Antibody Fv design against a bacterial DUF3330 domain-containing protein

The site on this bacterial DUF3330 domain-containing protein asks a binder to handle several kinds of chemistry at once. It combines nonpolar side chains from helix and strand with loops that offer a tryptophan, glutamates and backbone groups able to form hydrogen bonds. An antibody Fv has to cover the greasy parts without leaving buried polar groups unpaired. All structures and outcomes here are computed predictions, not laboratory measurements.

Target: MTPRYAILTCPVCWNEIELDDKTITYNFKEYIFTFCSQECYNKFNEEPNYYIEIMLSSINHKCSCGGNCCCNE

Starting Fv: VH: QVQLVESGPEMRKPGESLKISCKTSGYSSTYHFIAWVRQLPGKGLQWMGIIYLRSSEARYHPSVQGHVTMSTDSSLTTAYLQWSSLKASDTGIYYCARAGLYELQTLILDSWGQGTLVTVSS VL: DIQLTQSPDSLAVSLGERATINCKSSQSLLLRSTQRNYLAWYQHKSGQPPKLLFFWASTRASGVSDRFSGSGSGTDFTLTIDNLQAEDVALYYCQHLKGSPRNFGQGTKLEIK

Here is the predicted structure of the unmutated complex.
Amino acid sequence: MTPRYAILTCPVCWNEIELDDKTITYNFKEYIFTFCSQECYNKFNEEPNYYIEIMLSSINHKCSCGGNCCCNE
Amino acid sequence: QVQLVESGPEMRKPGESLKISCKTSGYSSTYHFIAWVRQLPGKGLQWMGIIYLRSSEARYHPSVQGHVTMSTDSSLTTAYLQWSSLKASDTGIYYCARAGLYELQTLILDSWGQGTLVTVSS
Amino acid sequence: DIQLTQSPDSLAVSLGERATINCKSSQSLLLRSTQRNYLAWYQHKSGQPPKLLFFWASTRASGVSDRFSGSGSGTDFTLTIDNLQAEDVALYYCQHLKGSPRNFGQGTKLEIK
């Protein structure tokens, strides 16, 4: 079973998420989307693919340059 | 690597409009967030807000909400910062910066433009 | 809104010595679920764009000299520059990355004594 990866920035408000047992989540492929509020989750559900694209397109995929992080590439 | 090239210096009078630009290149097939950060005379860096480059959806610092507009062009490679009515207090240097989502946790400003000097005086 | 206060506003340090810049946050920047402090440091040299030095308080950005280090947790953070060089003359800013607005500190001017 491949583990899912939590995205800890809300796709609607773009604020950072502090995970707890009340955090609203949405599973998509290998990702777990998280939301800062019911209001943000409700807005997400109006156009899920739009918000999913925002977050997935912004992911920095590189962090493997010899002990220095290449996170700006 | 992402490069951000801002438009050249601008001189205006109070009440005039202005639109400055930030053109992205490098990872041109990748859509990302662009933040605007300004430096007013005698002040430090001030966050203005952030826009998703592919669309006009933006989040503004309360101090500039309603005074500036962030937008993008149809090619989705250029971010704009626009005033409909400039004030003398808008004089300063305006930077754009690219933000990426690091380790699925945080948007981080990792590349900056060279800045646009905006001078507003009568 | 989270506010950041840097100290000192300016300092002068001799070449080869250590410079220490502090940043204090009005609220904790530690996220318990990640155990990371959501704070970044920037260097801003005259006539150049700002440059990212650190994120998550202590994670070095690409291309940043190992003479620089970031430390601290919660509300108190420190940028340290060892073996100070002439090219380190700049303004230094902290920025929080926890929510909105993502305010900067007021800046610290570093000069050679």
């Amino acid at each position: 079973m491949t583990p899912r990866y939590a995205i800890l920035t809300c796709p609607v408000c773009w604020n950072e998420i502090e995970l707890d047992d009340k955090t609203i989540t949405y599973n998509f492929k290998e990702y777990i989307f998280t939301f800062c509020s019911q209001e943000c989750y409700n807005k997400f559900n109006e156009e899920p693919n739009y918000y999913i694209e925002i977050m997935l397109s912004s992911i920095n995929h590189k962090c493997s340059c010899g002990g220095n992080c290449c996170c700006n590439e | 690597q992402v490069q951000l090239v801002e438009s050249g210096p601008e001189m205006r009078k109070p009440g005039e409009s202005l639109k400055i630009s930030c053109k992205t290149s490098g990872y041109s097939s990748t859509y990302h967030f662009i933040a605007w950060v300004r430096q007013l005379p005698g002040k430090g860096l001030q966050w203005m807000g952030i826009i998703y480059l592919r669309s006009s959806e933006a989040r503004y610092h309360p101090s500039v909400q309603g005074h500036v507009t962030m937008s993008t062009d149809s090619s989705l490679t250029t971010a704009y910062l626009q005033w409909s009515s400039l004030k003398a207090s808008d004089t300063g240097i305006y930077y754009c910066a690219r933000a990426g989502l690091y380790e699925l946790q945080t948007l981080i400003l990792d590349s900056w433009g060279q800045g646009t000097l905006v001078t507003v005086s009568s | 809104d989270i506010q950041l206060t840097q100290s000192p506003d300016s300092l002068a340090v001799s070449l080869g010595e250590r410079a220490t810049i502090n940043c204090k946050s009005s609220q904790s920047l530690l996220l318990r679920s990640t155990q990371r402090n959501y704070l970044a440091w920037y260097q801003h040299k005259s006539g150049q764009p700002p440059k990212l030095l650190f994120f998550w308080a202590s994670t070095r950005a690409s291309g940043v000299s190992d003479r620089f280090s970031g430390s601290g947790s919660g509300t108190d953070f420190t940028l340290t520059i060892d073996n100070l060089q002439a090219e380190d003359v700049a303004l230094y800013y902290c920025q929080h990355l926890k929510g909105s607005p993502r305010n900067f500190g007021q800046g610290t001017k570093l000069e050679i004594k």

Binder residues carry H: or L: for the heavy or light chain and are numbered sequentially along each chain. Target residues have no prefix. In the starting model, CDR-H1 and CDR-H2 surround W14 and the adjacent helix, CDR-H3 reaches across I7 to T9 and S58 to N60, and the light chain meets the loop from E16 to L19. Each design is built on and compared with the current lead, initially the starting Fv.

Predicted engagement of the target by the H:D110W variant is essentially unchanged. The CDR-H3 aspartate only grazes N60, whereas tryptophan rests against G66 and the pose shifts. New contacts, such as H:L101 with T9, may offset losses that include its backbone hydrogen bond to N60. The lead stays.

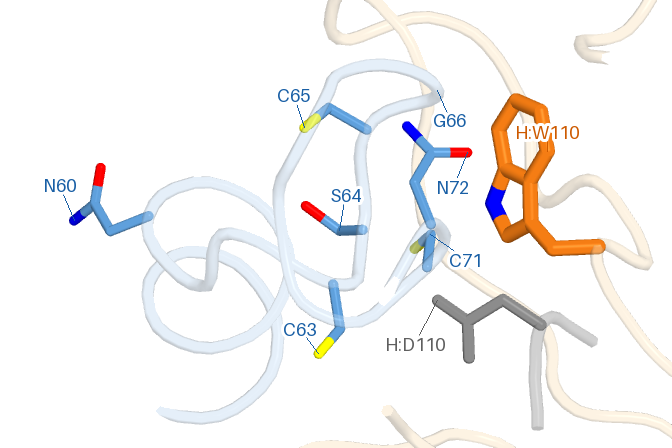
H:D110W near N60 and G66, with the old side chain in gray, the new one in orange and target residues in blue. Throughout, dashed lines are the polar contacts of just the one model drawn; the text counts only contacts that most of the models share.

Modelled binding with H:Y52L holds, and the mutation is not kept. In CDR-H2, leucine covers W14 and I54 as tyrosine does but cannot hydrogen-bond to S57. With small gains and losses elsewhere, this suggests that nonpolar coverage matters more here than the hydroxyl.

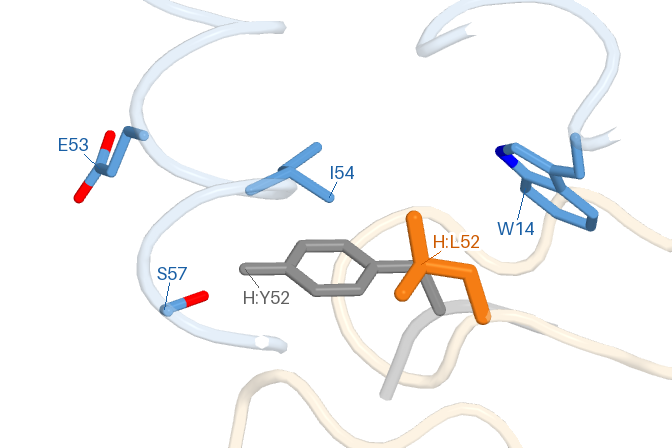
H:Y52L beside W14, I54 and S57.

Predicted affinity for H:D110N is flat. Both aspartate and asparagine make only glancing contact with N60, so the charge appears to contribute little in this background. The aspartate is retained.

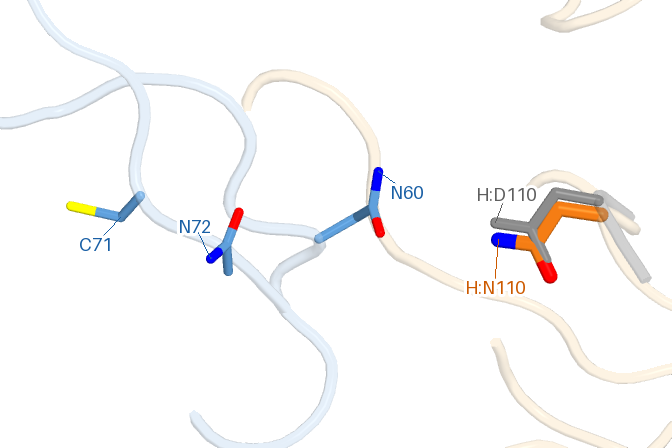
H:D110N beside N60, C71 and N72.

Computed engagement by the H:L104A variant weakens, and it is dropped. This CDR-H3 leucine lies against Y5, I7, Y31 and I59 while its backbone hydrogen-bonds to that of L8. With alanine the Fv cannot be placed reliably, probably because a methyl group leaves much of the hydrophobic patch uncovered.

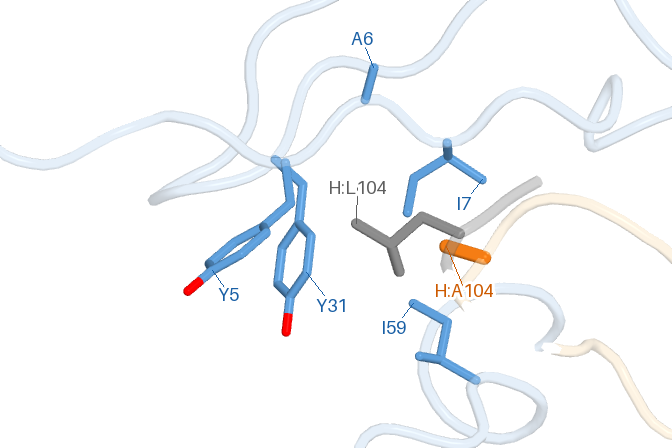
H:L104A with Y5, I7, Y31 and I59.

Predicted binding with L:S33K worsens sharply. The CDR-L1 serine hydrogen-bonds to E18 and the L19 backbone and sits against L19. Lysine might seem suited to an acidic loop, but the model finds no dependable placement for this variant. A long side chain likely cannot fit where serine approaches the backbone so closely.

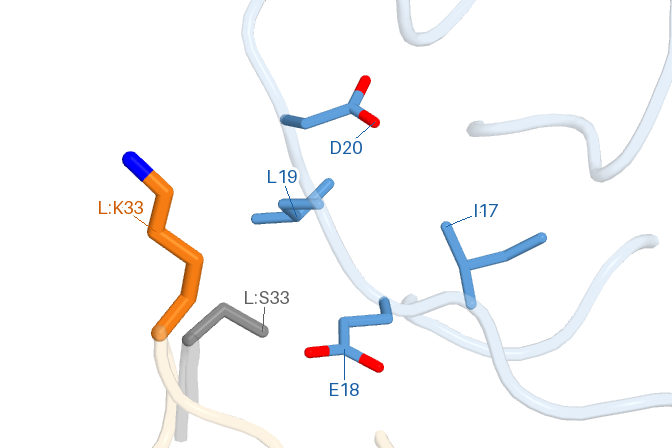
L:S33K beside E18, L19 and D20.

Predicted affinity for L:S33L is far lower, and the binding mode is again uncertain. Leucine could in principle pair with L19, but it adds bulk and removes the hydroxyl. Since both a charged and a nonpolar replacement fare badly, the position seems to need a small hydrogen-bonding residue, and serine stays.

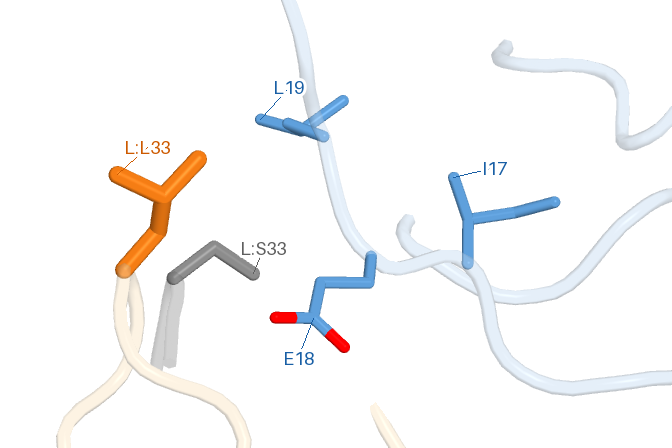
L:S33L beside I17, E18 and L19.

Modelled engagement by the H:L101V variant falls steeply. This CDR-H3 leucine touches M55, S58 and I59 and makes backbone hydrogen bonds with S58 and N60. The valine variant has no trustworthy pose and is discarded. Valine is shorter and branches next to the backbone, so it may fail to reach the helix surface or may disturb those bonds.

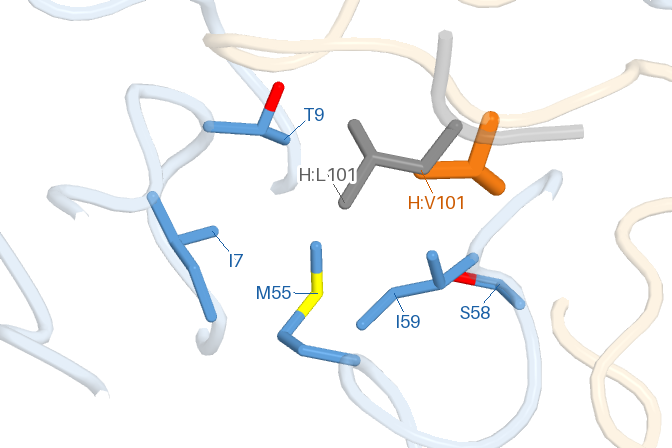
H:L101V laid onto the earlier design's pose, with M55, S58 and I59.

Predicted binding with L:R102K improves, making this the current lead. Arginine and lysine at this CDR-L3 position both form a salt bridge with E16. The smaller charged group may fit more easily, but the contacts do not explain the gain.

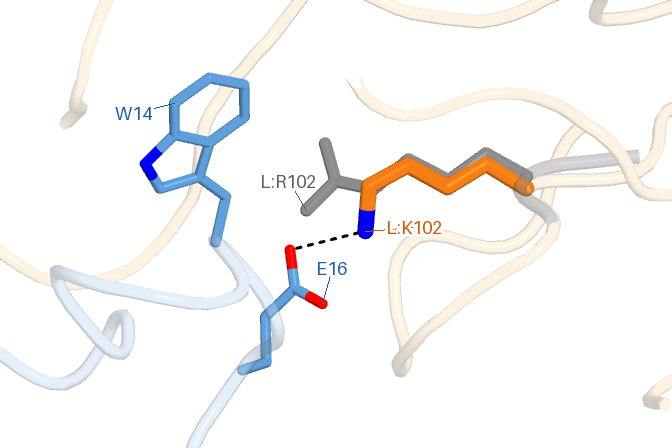
L:R102K with W14 and E16.

Computed affinity for H:L104V/L:F55S drops a long way, and neither mutation is kept. The pair shortens the leucine on the I7 patch and removes a framework phenylalanine that touches S64, leaving no reliable pose. The alanine result makes H:L104V a plausible cause, but the two effects cannot be separated.

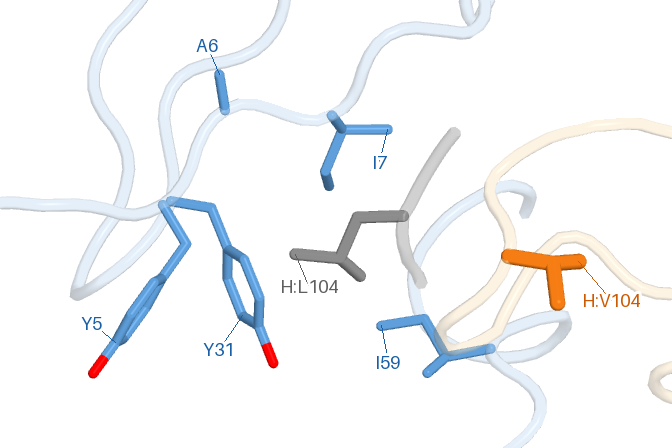
H:L104V laid onto the earlier design's pose, with Y5, I7, Y31 and I59.

Predicted engagement by the H:L101Q variant is much weaker, with no convincing placement on the target. Glutamine has the reach that valine lacks, but would put a polar amide against M55 and I59. Together the two results suggest that both the shape and the nonpolar character of leucine matter, and it remains in the lead.

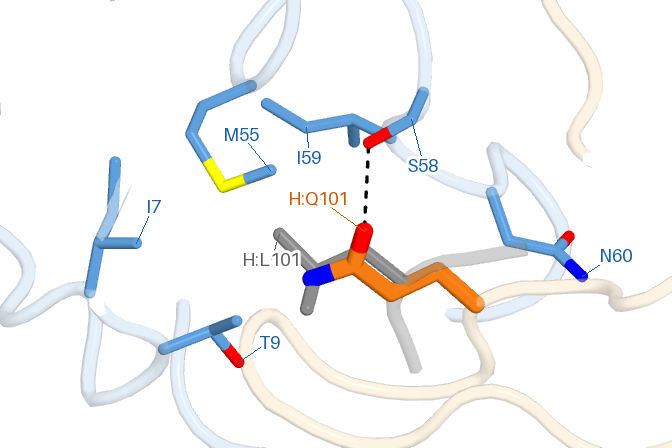
H:L101Q with M55, S58, I59 and N60.

Modelled binding with H:E57D/H:G100T improves, and the pair enters the lead. In CDR-H2, aspartate keeps the glutamate's contact with W14 and its hydrogen bond to Y50. In CDR-H3, glycine only brushes S58, whereas threonine sits against N60 and hydrogen-bonds to it. H:D110 now bonds to N60 as well. The new contacts center on that asparagine, although this design alone cannot assign the credit.

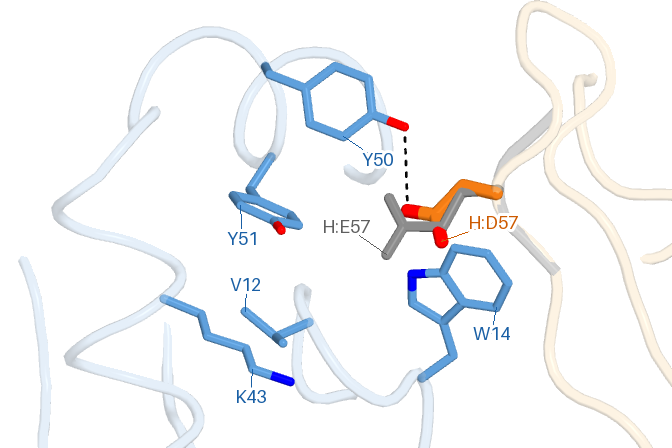
H:E57D with W14, Y50 and Y51.

Predicted affinity for the reversion H:D57E is level with the lead. Either acid touches W14 and hydrogen-bonds to Y50. Because H:T100 is still present, this points to H:G100T as the source of the preceding gain. The lead keeps H:D57.

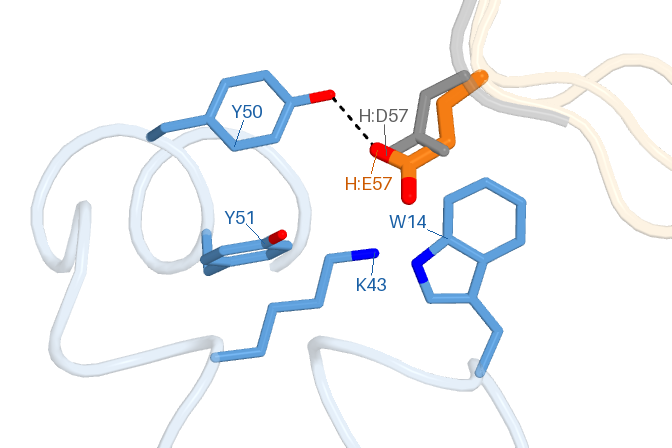
H:D57E with W14, Y50 and Y51.

Computed engagement by the L:L31N variant strengthens, and it becomes the current lead. The CDR-L1 leucine simply leans on E18. Asparagine keeps that contact and adds a hydrogen bond to the I17 backbone, and an amide probably suits this polar loop better than a hydrocarbon. The gain comes even though L:S33 loses its hydrogen bonds to E18, which suggests that the serine matters more for its fit against L19.

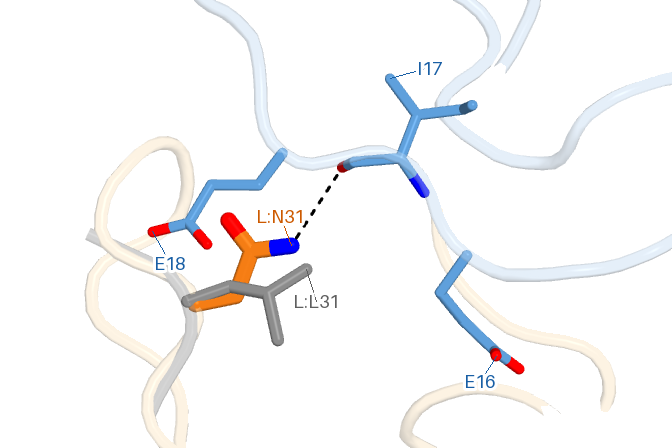
L:L31N beside E16, I17 and E18.

Predicted binding with H:D110W, now made on the updated lead, worsens. Tryptophan again moves onto G66 and shifts the pose. This time the aspartate's hydrogen bond to N60 is lost, along with the H:T100 contacts to N60 and the salt bridge between H:R54 and E53. The earlier background lacked those bonds to N60, which may be why it tolerated the same mutation. H:D110 stays.

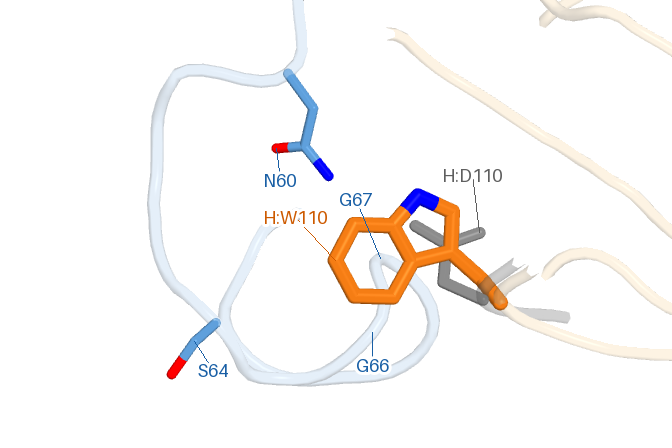
H:D110W near N60, S64 and G66.

Modelled affinity for H:Y31S is about the same, and the lead is unchanged. The CDR-H1 tyrosine only skims S57, and serine skims S57 and S58, while H:T30 comes into contact with S57. The ring seems to add little at this edge of the interface.

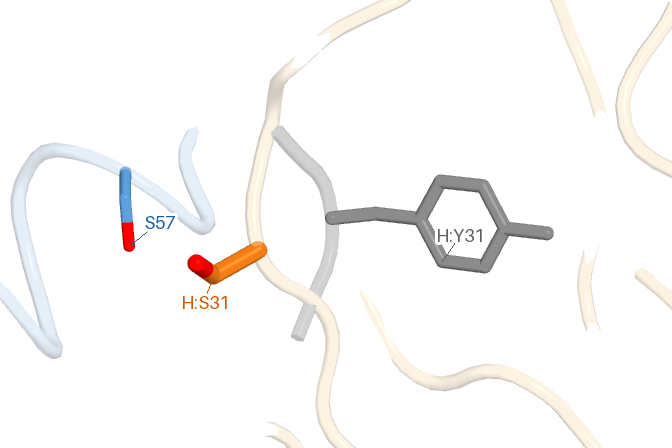
H:Y31S beside S57.

Predicted engagement by the H:L107N/L:Y38L variant declines severely, and it is set aside. In CDR-H3, asparagine keeps faint contact with T9 and W14 but not S58. In CDR-L1, leucine touches E16 as tyrosine does. Elsewhere, H:T100 and H:Y102 lose their hydrogen bonds to N60, and H:L101 leaves M55. The damage may therefore come through poorer support of CDR-H3, though either mutation could be responsible.

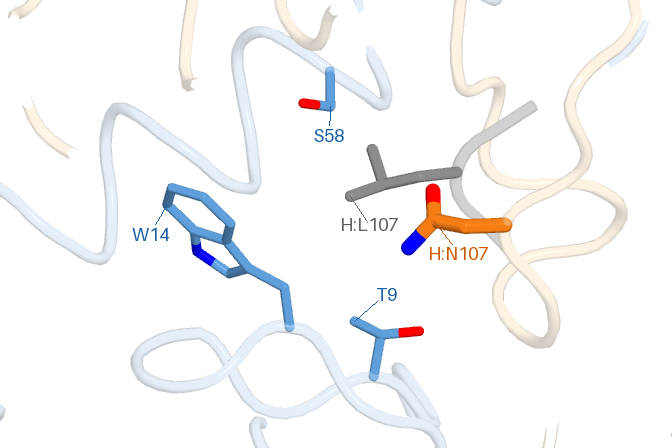
H:L107N with T9, W14 and S58.

Computed binding with H:L107I/H:L109M improves, and both mutations join the lead. Isoleucine settles against T9, which leucine only grazes. Neither residue at H:109 touches the target consistently, so any effect there is presumably indirect. L:K98 gains a salt bridge to E18 and H:D57 lies against Y50, while the H:R54 salt bridge, the H:Y102 hydrogen bond to N60 and the H:L104 contact with Y5 are lost. A closer nonpolar fit at T9 is a plausible reason for the gain, but neither mutation is tested alone.

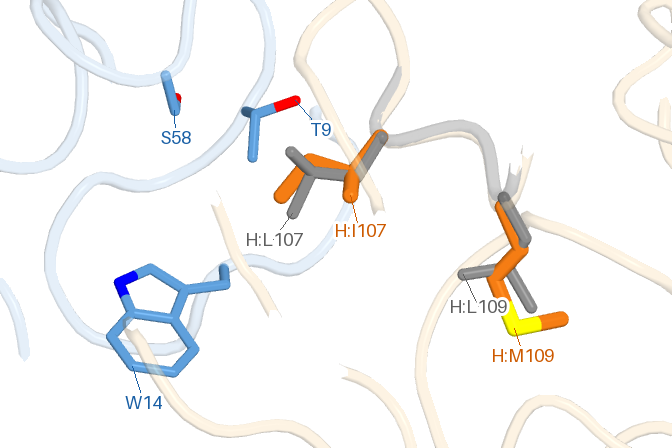
H:L107I/H:L109M with T9, W14 and S58.

Predicted affinity for H:T30N/H:Y31N is flat, so the pair is not kept. H:30 has no lasting target contact as either residue, and asparagine at H:31 touches S57 as tyrosine now does. H:R54 regains its salt bridge to E53 while H:Y52 loses its hydrogen bond to S57. This part of CDR-H1 again appears tolerant.

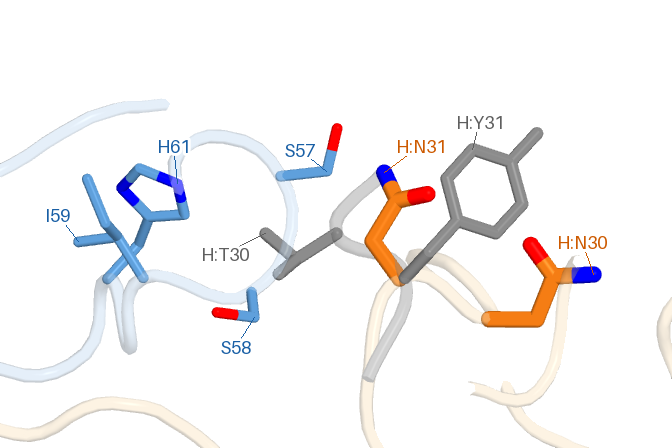
H:T30N/H:Y31N near S57, S58 and H61.

The best design overall is H:E57D/H:G100T/H:L107I/H:L109M/L:L31N/L:R102K. It is predicted to bind far better than the starting Fv, and its interface is modelled with confidence.

Final Fv: VH: QVQLVESGPEMRKPGESLKISCKTSGYSSTYHFIAWVRQLPGKGLQWMGIIYLRSSDARYHPSVQGHVTMSTDSSLTTAYLQWSSLKASDTGIYYCARATLYELQTIIMDSWGQGTLVTVSS VL: DIQLTQSPDSLAVSLGERATINCKSSQSLLNRSTQRNYLAWYQHKSGQPPKLLFFWASTRASGVSDRFSGSGSGTDFTLTIDNLQAEDVALYYCQHLKGSPKNFGQGTKLEIK

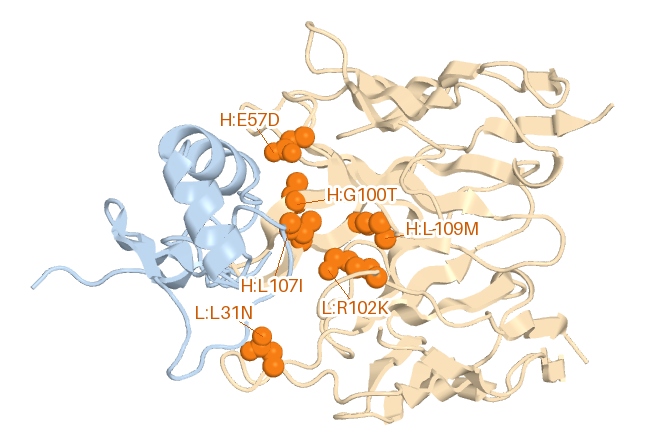
The final complex, with the target in pale blue, the binder in pale orange and side chains that differ from the start as orange spheres.

For this target, the predictions favor a CDR-H3 that combines hydrophobic anchors with backbone hydrogen bonds: leucine at H:101 against M55 and I59, and leucine at H:104 against I7, Y31 and I59. Around these they favor small polar partners for N60, with threonine at H:100 and aspartate at H:110, and probably a nonpolar residue at H:107 beside T9. W14 stays covered by H:F33, H:I50, H:Y52 and H:R59, with leucine tolerated at H:52 and either acid at H:57 for the bond to Y50. Along the acidic loop, the models prefer asparagine at L:31 and serine at L:33 to pair with the backbone, and lysine at L:102 opposite E16.

The predictions argue against shortening either leucine anchor, making H:101 polar, enlarging L:S33, or placing tryptophan at H:110 once the bonds to N60 are established. The H:L107N/L:Y38L combination is also disfavored. H:30 and H:31 accept the small polar replacements tried, with no predicted gain.